Side-chain replacements in a nanobody against a VapC45 PIN-like domain protein

The target is a bacterial VapC45 PIN-like domain-containing protein: MRFYFDENFPPSLPKGLYVFQNGRKSEDIEVFSTVEVFGRGAKDENIIPQIAQQHGTLITQDFNIHRTSKLNSLCQNNKIGIFFFRPPKGNNYQYWDLIRWAINQWKNITDISKNEAKNRPFSYIIKPKSQKPEKL

The starting nanobody, numbered sequentially rather than by an antibody scheme: EVQLVESGGGLVQAGESLRLSCAASGSLSSYAAVGWYRQPPGKQREGVAAIFRSGDTVYAESVKGRFAISKANAKNTVYLQMNSLRPEDTAVYYCKVFTGRDSYWGQGTQVTVSS

The predicted pose of the binder on its target:
């Protein structure tokens, strides 16, 4: 399984998770950033089909992908898997808070992605105080 | 530390083909991903193609169907086959490896496509 973090996450987060998953090679999980693979400034309409073609999963903070009719239709038609991290209202979400939050949810993300492999497309939302991702 | 050497650039006419090579100093099979990036004149560097350890590939939309990335692990070399070249493909082409932790870049090779 291949997971992509968008540019709104610290670049160290997908790199760290890649290293941690190397300690669990039997799980067959690879983690990248969209910037590392597709380059900076690549558009969502170009990235989404390529991630979906690889049966990959997008991890993003950009909820406009869900709310925008054109982008949501692109996700549905390409049968992508997506997790939306929705930070709290306000501006106190810092580097370590975001890393801690993503790491705390990581097993849920990977378990859901495995269980939903034949139920694509799928979309989940992760709120700051939720114990697990919620299906949209 | 990974050293990368690109070769195979040059001047060609539109519609022609060119093959770029990238020789790596380390074991190619150990890298998480290897890719080709290009910088057109006066523009930012952009992604062209990448190949994962698994052999899976991704392509920028502008080159899909015309370019093919491949690797030869025994030669520690990554290739970019560029067919049906267009003037807008004119750029400096860079090889990049991602080890899973760090990225390393080659020096680049110039590709110029005349009309």
């Amino acid at each position: 399984m291949r997971f992509y973090f968008d540019e709104n996450f610290p670049p160290s987060l997908p790199k760290g998770l890649y290293v941690f998953q190397n300690g669990r090679k039997s799980e067959d999980i690879e983690v990248f950033s969209t910037v590392e693979v597709f380059g900076r400034g690549a558009k969502d309409e170009n990235i989404i089909p390529q991630i979906a073609q690889q049966h990959g999963t997008l991890i993003t903070q950009d909820f406009n992908i869900h709310r925008t009719s054109k982008l949501n239709s692109l996700c549905q038609n390409n049968k992508i898997g997506i997790f939306f991290f929705r930070p709290p209202k306000g501006n106190n979400y810092q580097y370590w808070d975001l890393i801690r939050w993503a790491i705390n949810q990581w097993k849920n993300i990977t378990d859901i992605s495995k269980n939903e492999a034949k139920n694509r497309p799928f979309s989940y939302i992760i709120k700051p105080k939720s114990q697990k991702p919620e299906k949209l | 530390e990974v050293q990368l050497v690109e070769s195979g650039g040059g001047l060609v006419q539109a519609g022609e083909s060119l093959r770029l090579s990238c020789a790596a100093s380390g074991s190619l099979s150990s890298y998480a991903a290897v890719g080709w990036y290009r910088q057109p004149p006066g523009k930012q560097r952009e992604g062209v193609a990448a190949i994962f350890r698994s052999g899976d590939t991704v392509y920028a939309e502008s080159v899909k169907g015309r370019f093919a990335i491949s690797k030869a692990n025994a030669k520690n070399t990554v290739y970019l086959q560029m067919n049906s070249l267009r003037p807008e493909d004119t750029a400096v082409y860079y090889c990049k490896v991602f080890t899973g932790r760090d990225s390393y870049w080659g020096q680049g090779t110039q590709v110029t496509v005349s009309s």

All structures and effects described here come from comparing predicted complexes, and none has been measured.

The first round makes the replacement A32W in CDR1, where the alanine rests against the target's Y18 and F32. When A32W is introduced, the predicted complex is far weaker. The nanobody can no longer be placed reliably, so there are no new contacts to trust. The indole is probably too large for the space beside those aromatic rings. The starting design remains the parent sequence.

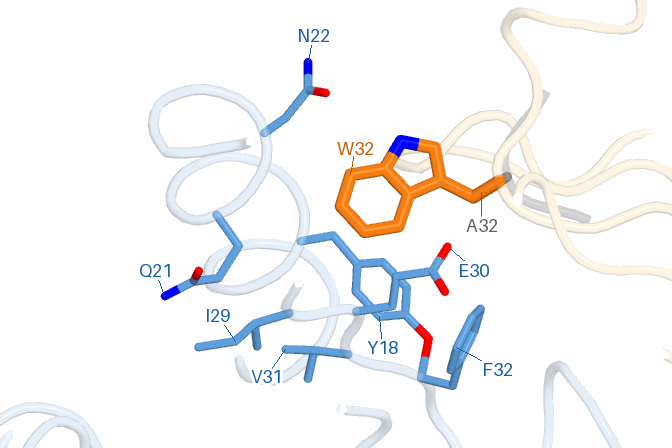
A32W among target residues including Y18, E30 and F32, with the old side chain in gray, the new one in orange and the target's residues in blue. The close-ups each come from a single predicted structure, whose polar contacts are dashed; a bond that most other predictions lack is treated as absent in the text.

Next comes F52G in CDR2, at a phenylalanine lying against the target's R2, F32 and V37. With glycine there, modelled binding drops sharply. The docking again becomes uncertain. The likely cost is the loss of a broad nonpolar surface, perhaps compounded by a more flexible backbone.

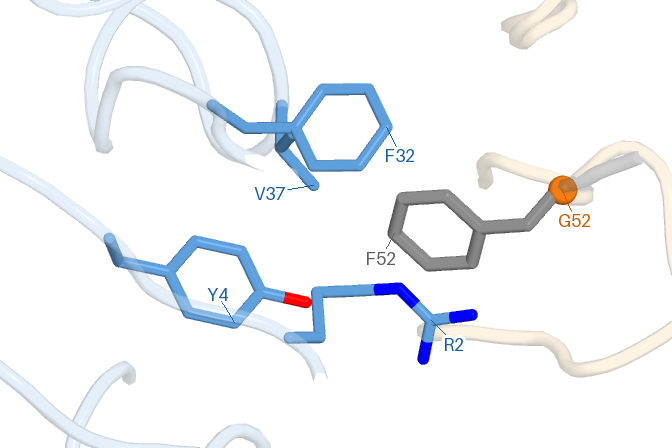
F52G, superimposed on the parent's pose, with target residues R2, Y4, F32 and V37.

T57E changes a CDR2 threonine whose backbone hydrogen bonds to the target's Q54. The mutation compromises predicted affinity. Glutamate keeps the same backbone bond, so the contacts do not explain the loss, and threonine stays.

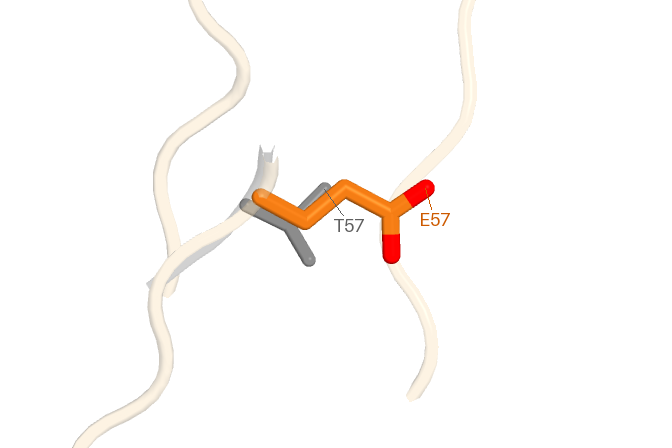
T57E, with no target residue near enough to be drawn.

A32I returns to the alanine beside the target's Y18 and F32. Against the target, the A32I form is predicted to perform far worse than the parent sequence. No dependable binding geometry emerges. Isoleucine is chemically a reasonable partner for aromatic rings, which suggests that the trouble is a lack of room.

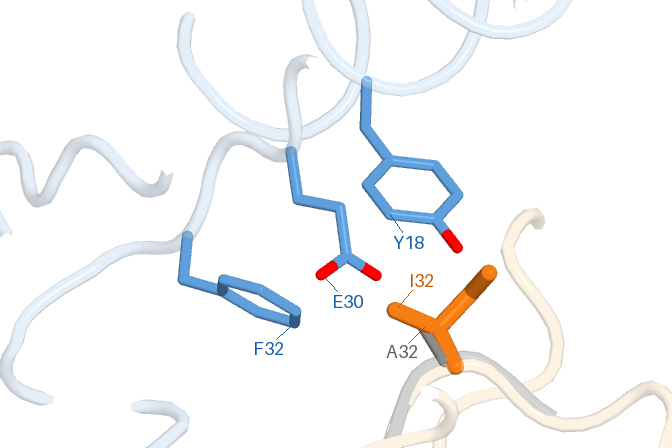
A32I, superimposed on the parent's pose, with target residues Y18, E30 and F32.

In CDR3, R101P replaces an arginine that only grazes the target's K15 and V19. Once proline is introduced, the modelled complex is tighter. P101 settles against both of these helix residues, although the binder's F52 loses touch with the target's V37. A compact ring plausibly suits the valine and the aliphatic stem of the lysine, while removing a positive charge near that lysine and stiffening the loop. R101P is carried into the parent sequence.

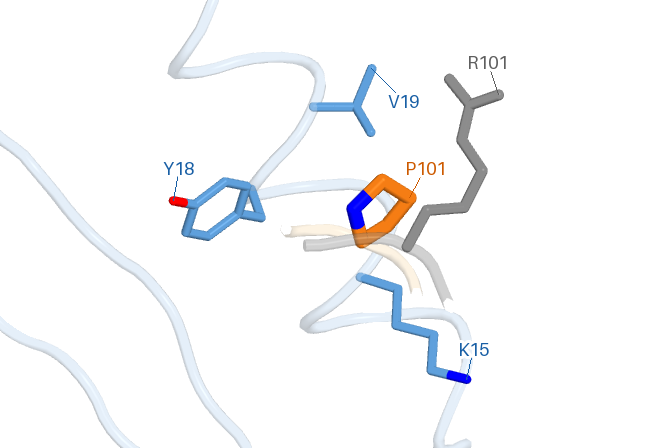
R101P with target residues K15, Y18 and V19.

D56E lengthens a CDR2 aspartate that forms a salt bridge with the target's R2 and leans on its Q54. With this replacement, computed binding drops. The salt bridge survives, but the Q54 contact goes, as do the backbone bond from binder Y59 to target Q50 and the packing of binder P101 against target K15. Accommodating the extra methylene may push the nanobody slightly out of position.

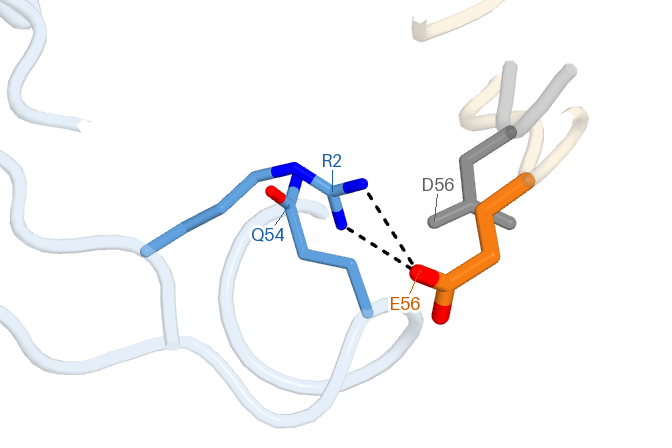
D56E with target residues R2 and Q54.

The next round, A32N, puts an amide in place of the alanine that meets the target's Y18 and F32. The mutation severely compromises predicted affinity. Yet asparagine still touches both rings and adds a hydrogen bond to Y18, which the binder's P101 now reaches too. Farther away, binder Y59 loses its backbone bond to target Q50. These contacts hardly account for so large a loss, though confining a bigger, polar group in a tight aromatic site could be costly.

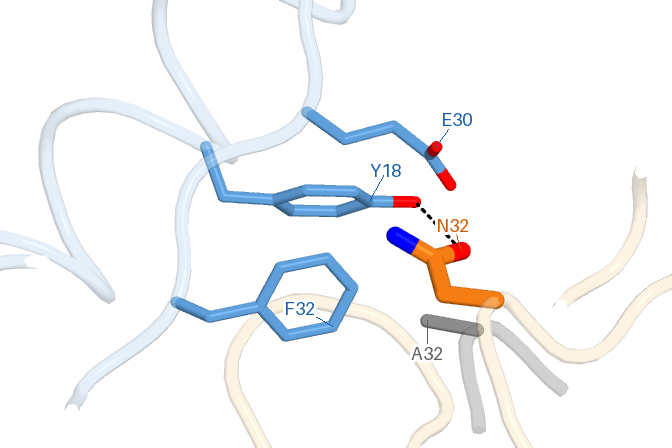
A32N with target residues Y18, E30 and F32.

Y59R alters a CDR2 tyrosine that holds the target's Q50 through a backbone hydrogen bond. The Y59R form is predicted to perform better than the parent sequence. Arginine makes the same bond, and the differences lie elsewhere. Binder F52 picks up target Y4 and binder E61 meets target N46, while binder Y37 comes off target V37 and binder S103 loses its hydrogen bond to target E36. This looks like a small resettling of the interface, with no clear local cause. Y59R joins R101P in the parent sequence.

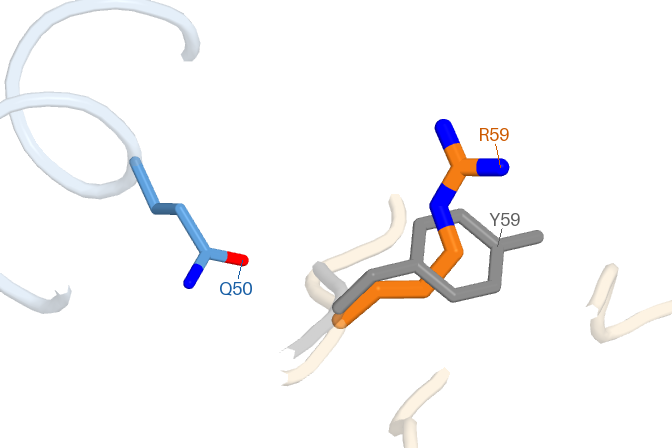
Y59R with target residue Q50.

G100Y adds a ring at a CDR3 glycine that just brushes the target's Y18. When G100Y is introduced, the computed complex is weaker. The tyrosine lies against the target's K15, Y18 and F32 and hydrogen bonds to its E36, and binder R53 gains a bond to target Y18. However, binder K96 loses its bond to the backbone of target E36. The added contacts may come at the expense of a loop shape that glycine allows.

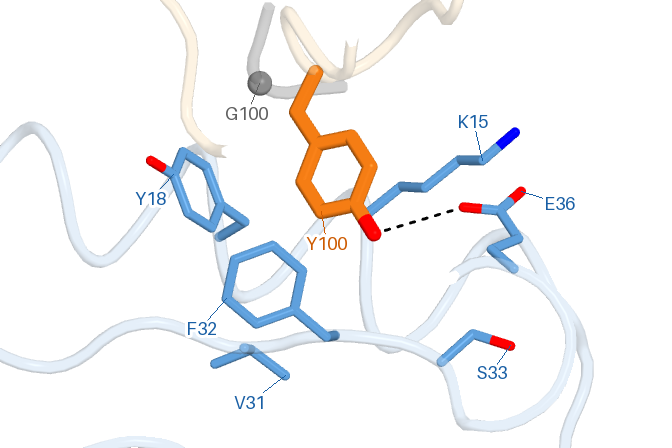
G100Y with target residues including K15, Y18, F32 and E36.

Back in CDR1, A33F enlarges an alanine that makes only glancing contact with the target's F32. With phenylalanine there, modelled binding rises substantially. The new ring spans the target's F32, E36 and V37. Around it, the binder's Y37 and F52 both regain target V37, with F52 giving up target Y4, and binder F98 reaches target Y18. The ring seems to fill a gap between the target's strand and helix and to help seat its aromatic neighbors. The parent sequence now carries A33F, Y59R and R101P.

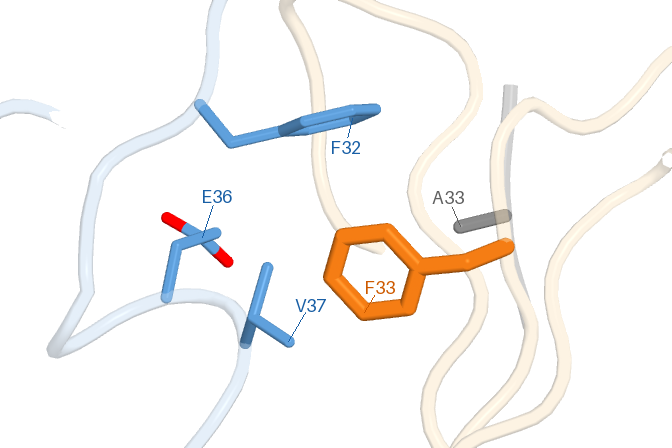
A33F with target residues F32, E36 and V37.

G100M revisits the CDR3 glycine, which now lightly skims the target's Y18 and N22. The mutation greatly compromises expected affinity. Methionine contacts the target's K15 and Y18, but binder F98 loses target Y18 and binder P101 loses target V19. As with tyrosine, a large side chain here appears to make its own contacts by disturbing more useful ones along the loop.

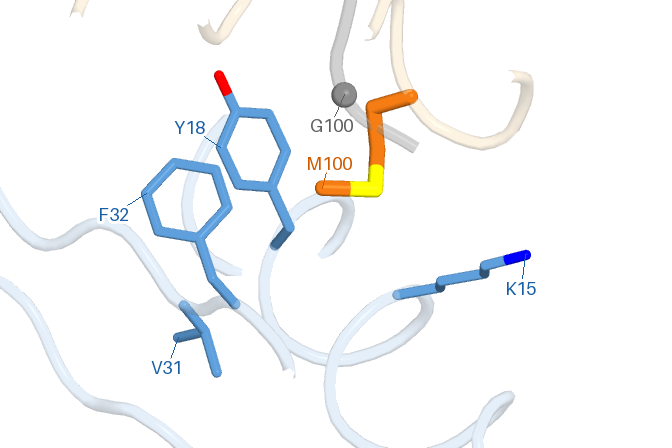
G100M with target residues K15, Y18, V31 and F32.

R59F exchanges the CDR2 arginine, bonded through its backbone to the target's Q50, for phenylalanine. In the prediction, the R59F form performs about on a par with the parent sequence. Its backbone bonds to both N46 and Q50 of the target, and binder K64 gains a hydrogen bond to the former and packing against the latter. Since a neutral ring does about as well, positive charge is unlikely to explain arginine's earlier advantage over tyrosine. The parent sequence keeps R59.

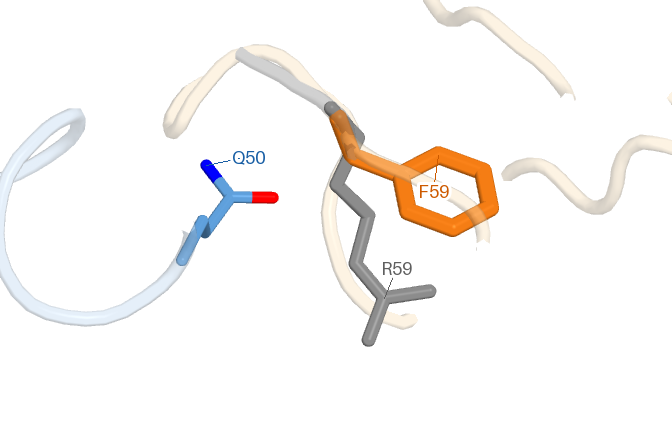
R59F with target residue Q50.

F52W expands the CDR2 ring that sits against the target's R2, F32 and V37. With tryptophan introduced, the predicted complex is weaker. The indole retains those partners and extends to the target's Y4 and Q54, so no missing contact explains the result. It may simply fit less comfortably in a site that phenylalanine already fills.

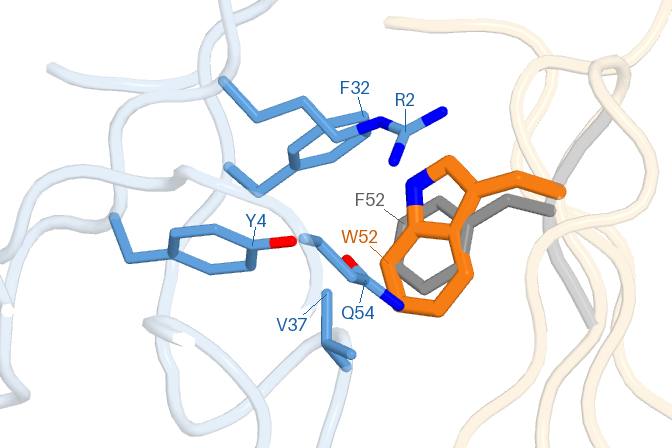
F52W with target residues R2, Y4, F32, V37 and Q54.

Another round makes A32V, at the alanine facing the target's Y18 and F32. Here modelled binding holds roughly steady. Valine keeps target F32 but loses Y18, and binder E61 gains a backbone hydrogen bond to target N46. A small nonpolar side chain seems tolerable where larger or polar ones are not, although valine alone is tested with R59 and the neighboring F33 in the binder. Alanine is retained.

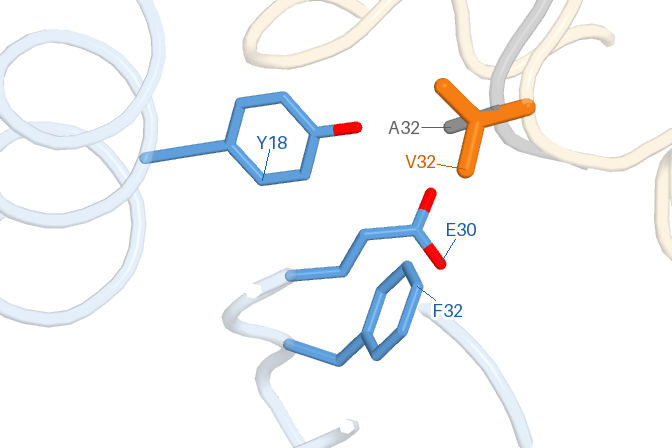
A32V with target residues Y18, E30 and F32.

F52Y adds a hydroxyl to the phenylalanine that contacts the target's R2, F32 and V37. The mutation lowers predicted affinity. Tyrosine keeps the target's R2 and F32, touches its Q54 and hydrogen bonds to its Y4, but leaves V37. The binder's T57 and V58 also engage target Q54, and binder R53 bonds to target Y18. These gains apparently do not repay the altered seating of the ring. Together with glycine and tryptophan, this suggests a site closely matched to phenylalanine.

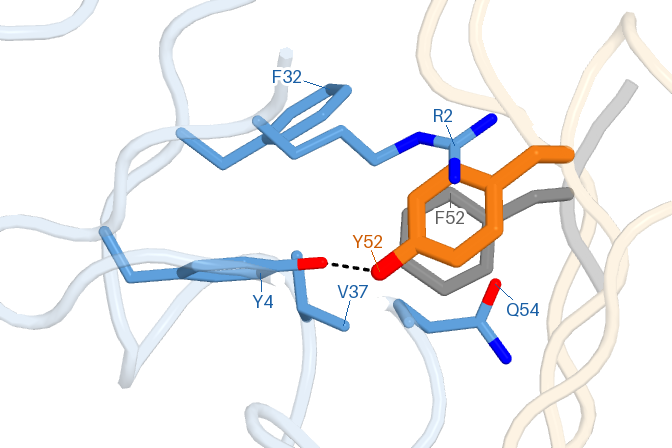
F52Y with target residues R2, Y4, F32, V37 and Q54.

The best design overall combines A33F, Y59R and R101P, and is predicted to bind far better than the starting nanobody, with a confidently modelled interface: EVQLVESGGGLVQAGESLRLSCAASGSLSSYAFVGWYRQPPGKQREGVAAIFRSGDTVRAESVKGRFAISKANAKNTVYLQMNSLRPEDTAVYYCKVFTGPDSYWGQGTQVTVSS

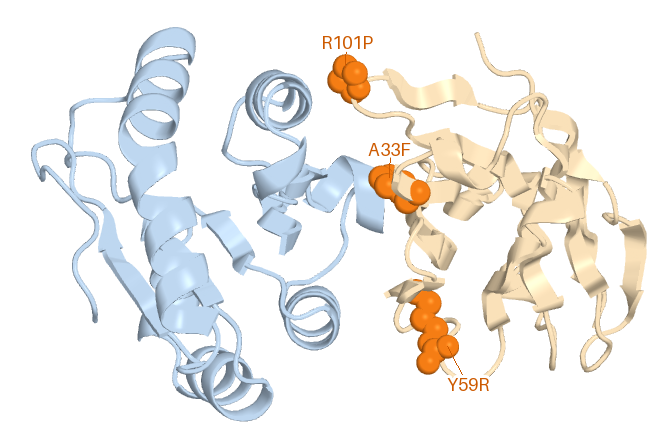
The whole final complex, with the target in pale blue, the binder in pale orange and the side chains that differ from the start as orange spheres.

What the predictions favor against this target is an aromatic core covering its Y18, F32, E36 and V37. The binder supplies this with phenylalanines at 33, 52 and 98, supported by framework Y37, and filling position 33 brings the largest gain. Beside that core, proline at binder position 101 suits the helical surface at the target's K15 and V19.

Polar contacts surround the core in the favored model. The target's R2 takes a hydrogen bond from binder S54 and a salt bridge from binder D56, where aspartate is preferred to glutamate. The target's E36 is held by the binder's K96, S103 and Y37, and its E30 pairs with binder R53, though these binder positions are never varied. Binder V58 rests on the target's F38 and Q50, and position 59 bonds to Q50 through the backbone, with arginine and phenylalanine serving about equally.

The predictions argue against bulky or polar side chains at binder position 32, large ones in place of G100, glutamate at 57, and removing or enlarging the ring at 52. Several of these add contacts and still weaken modelled binding, so extra bulk is favored only where there appears to be room for it and the neighboring side chains keep their hold on the target.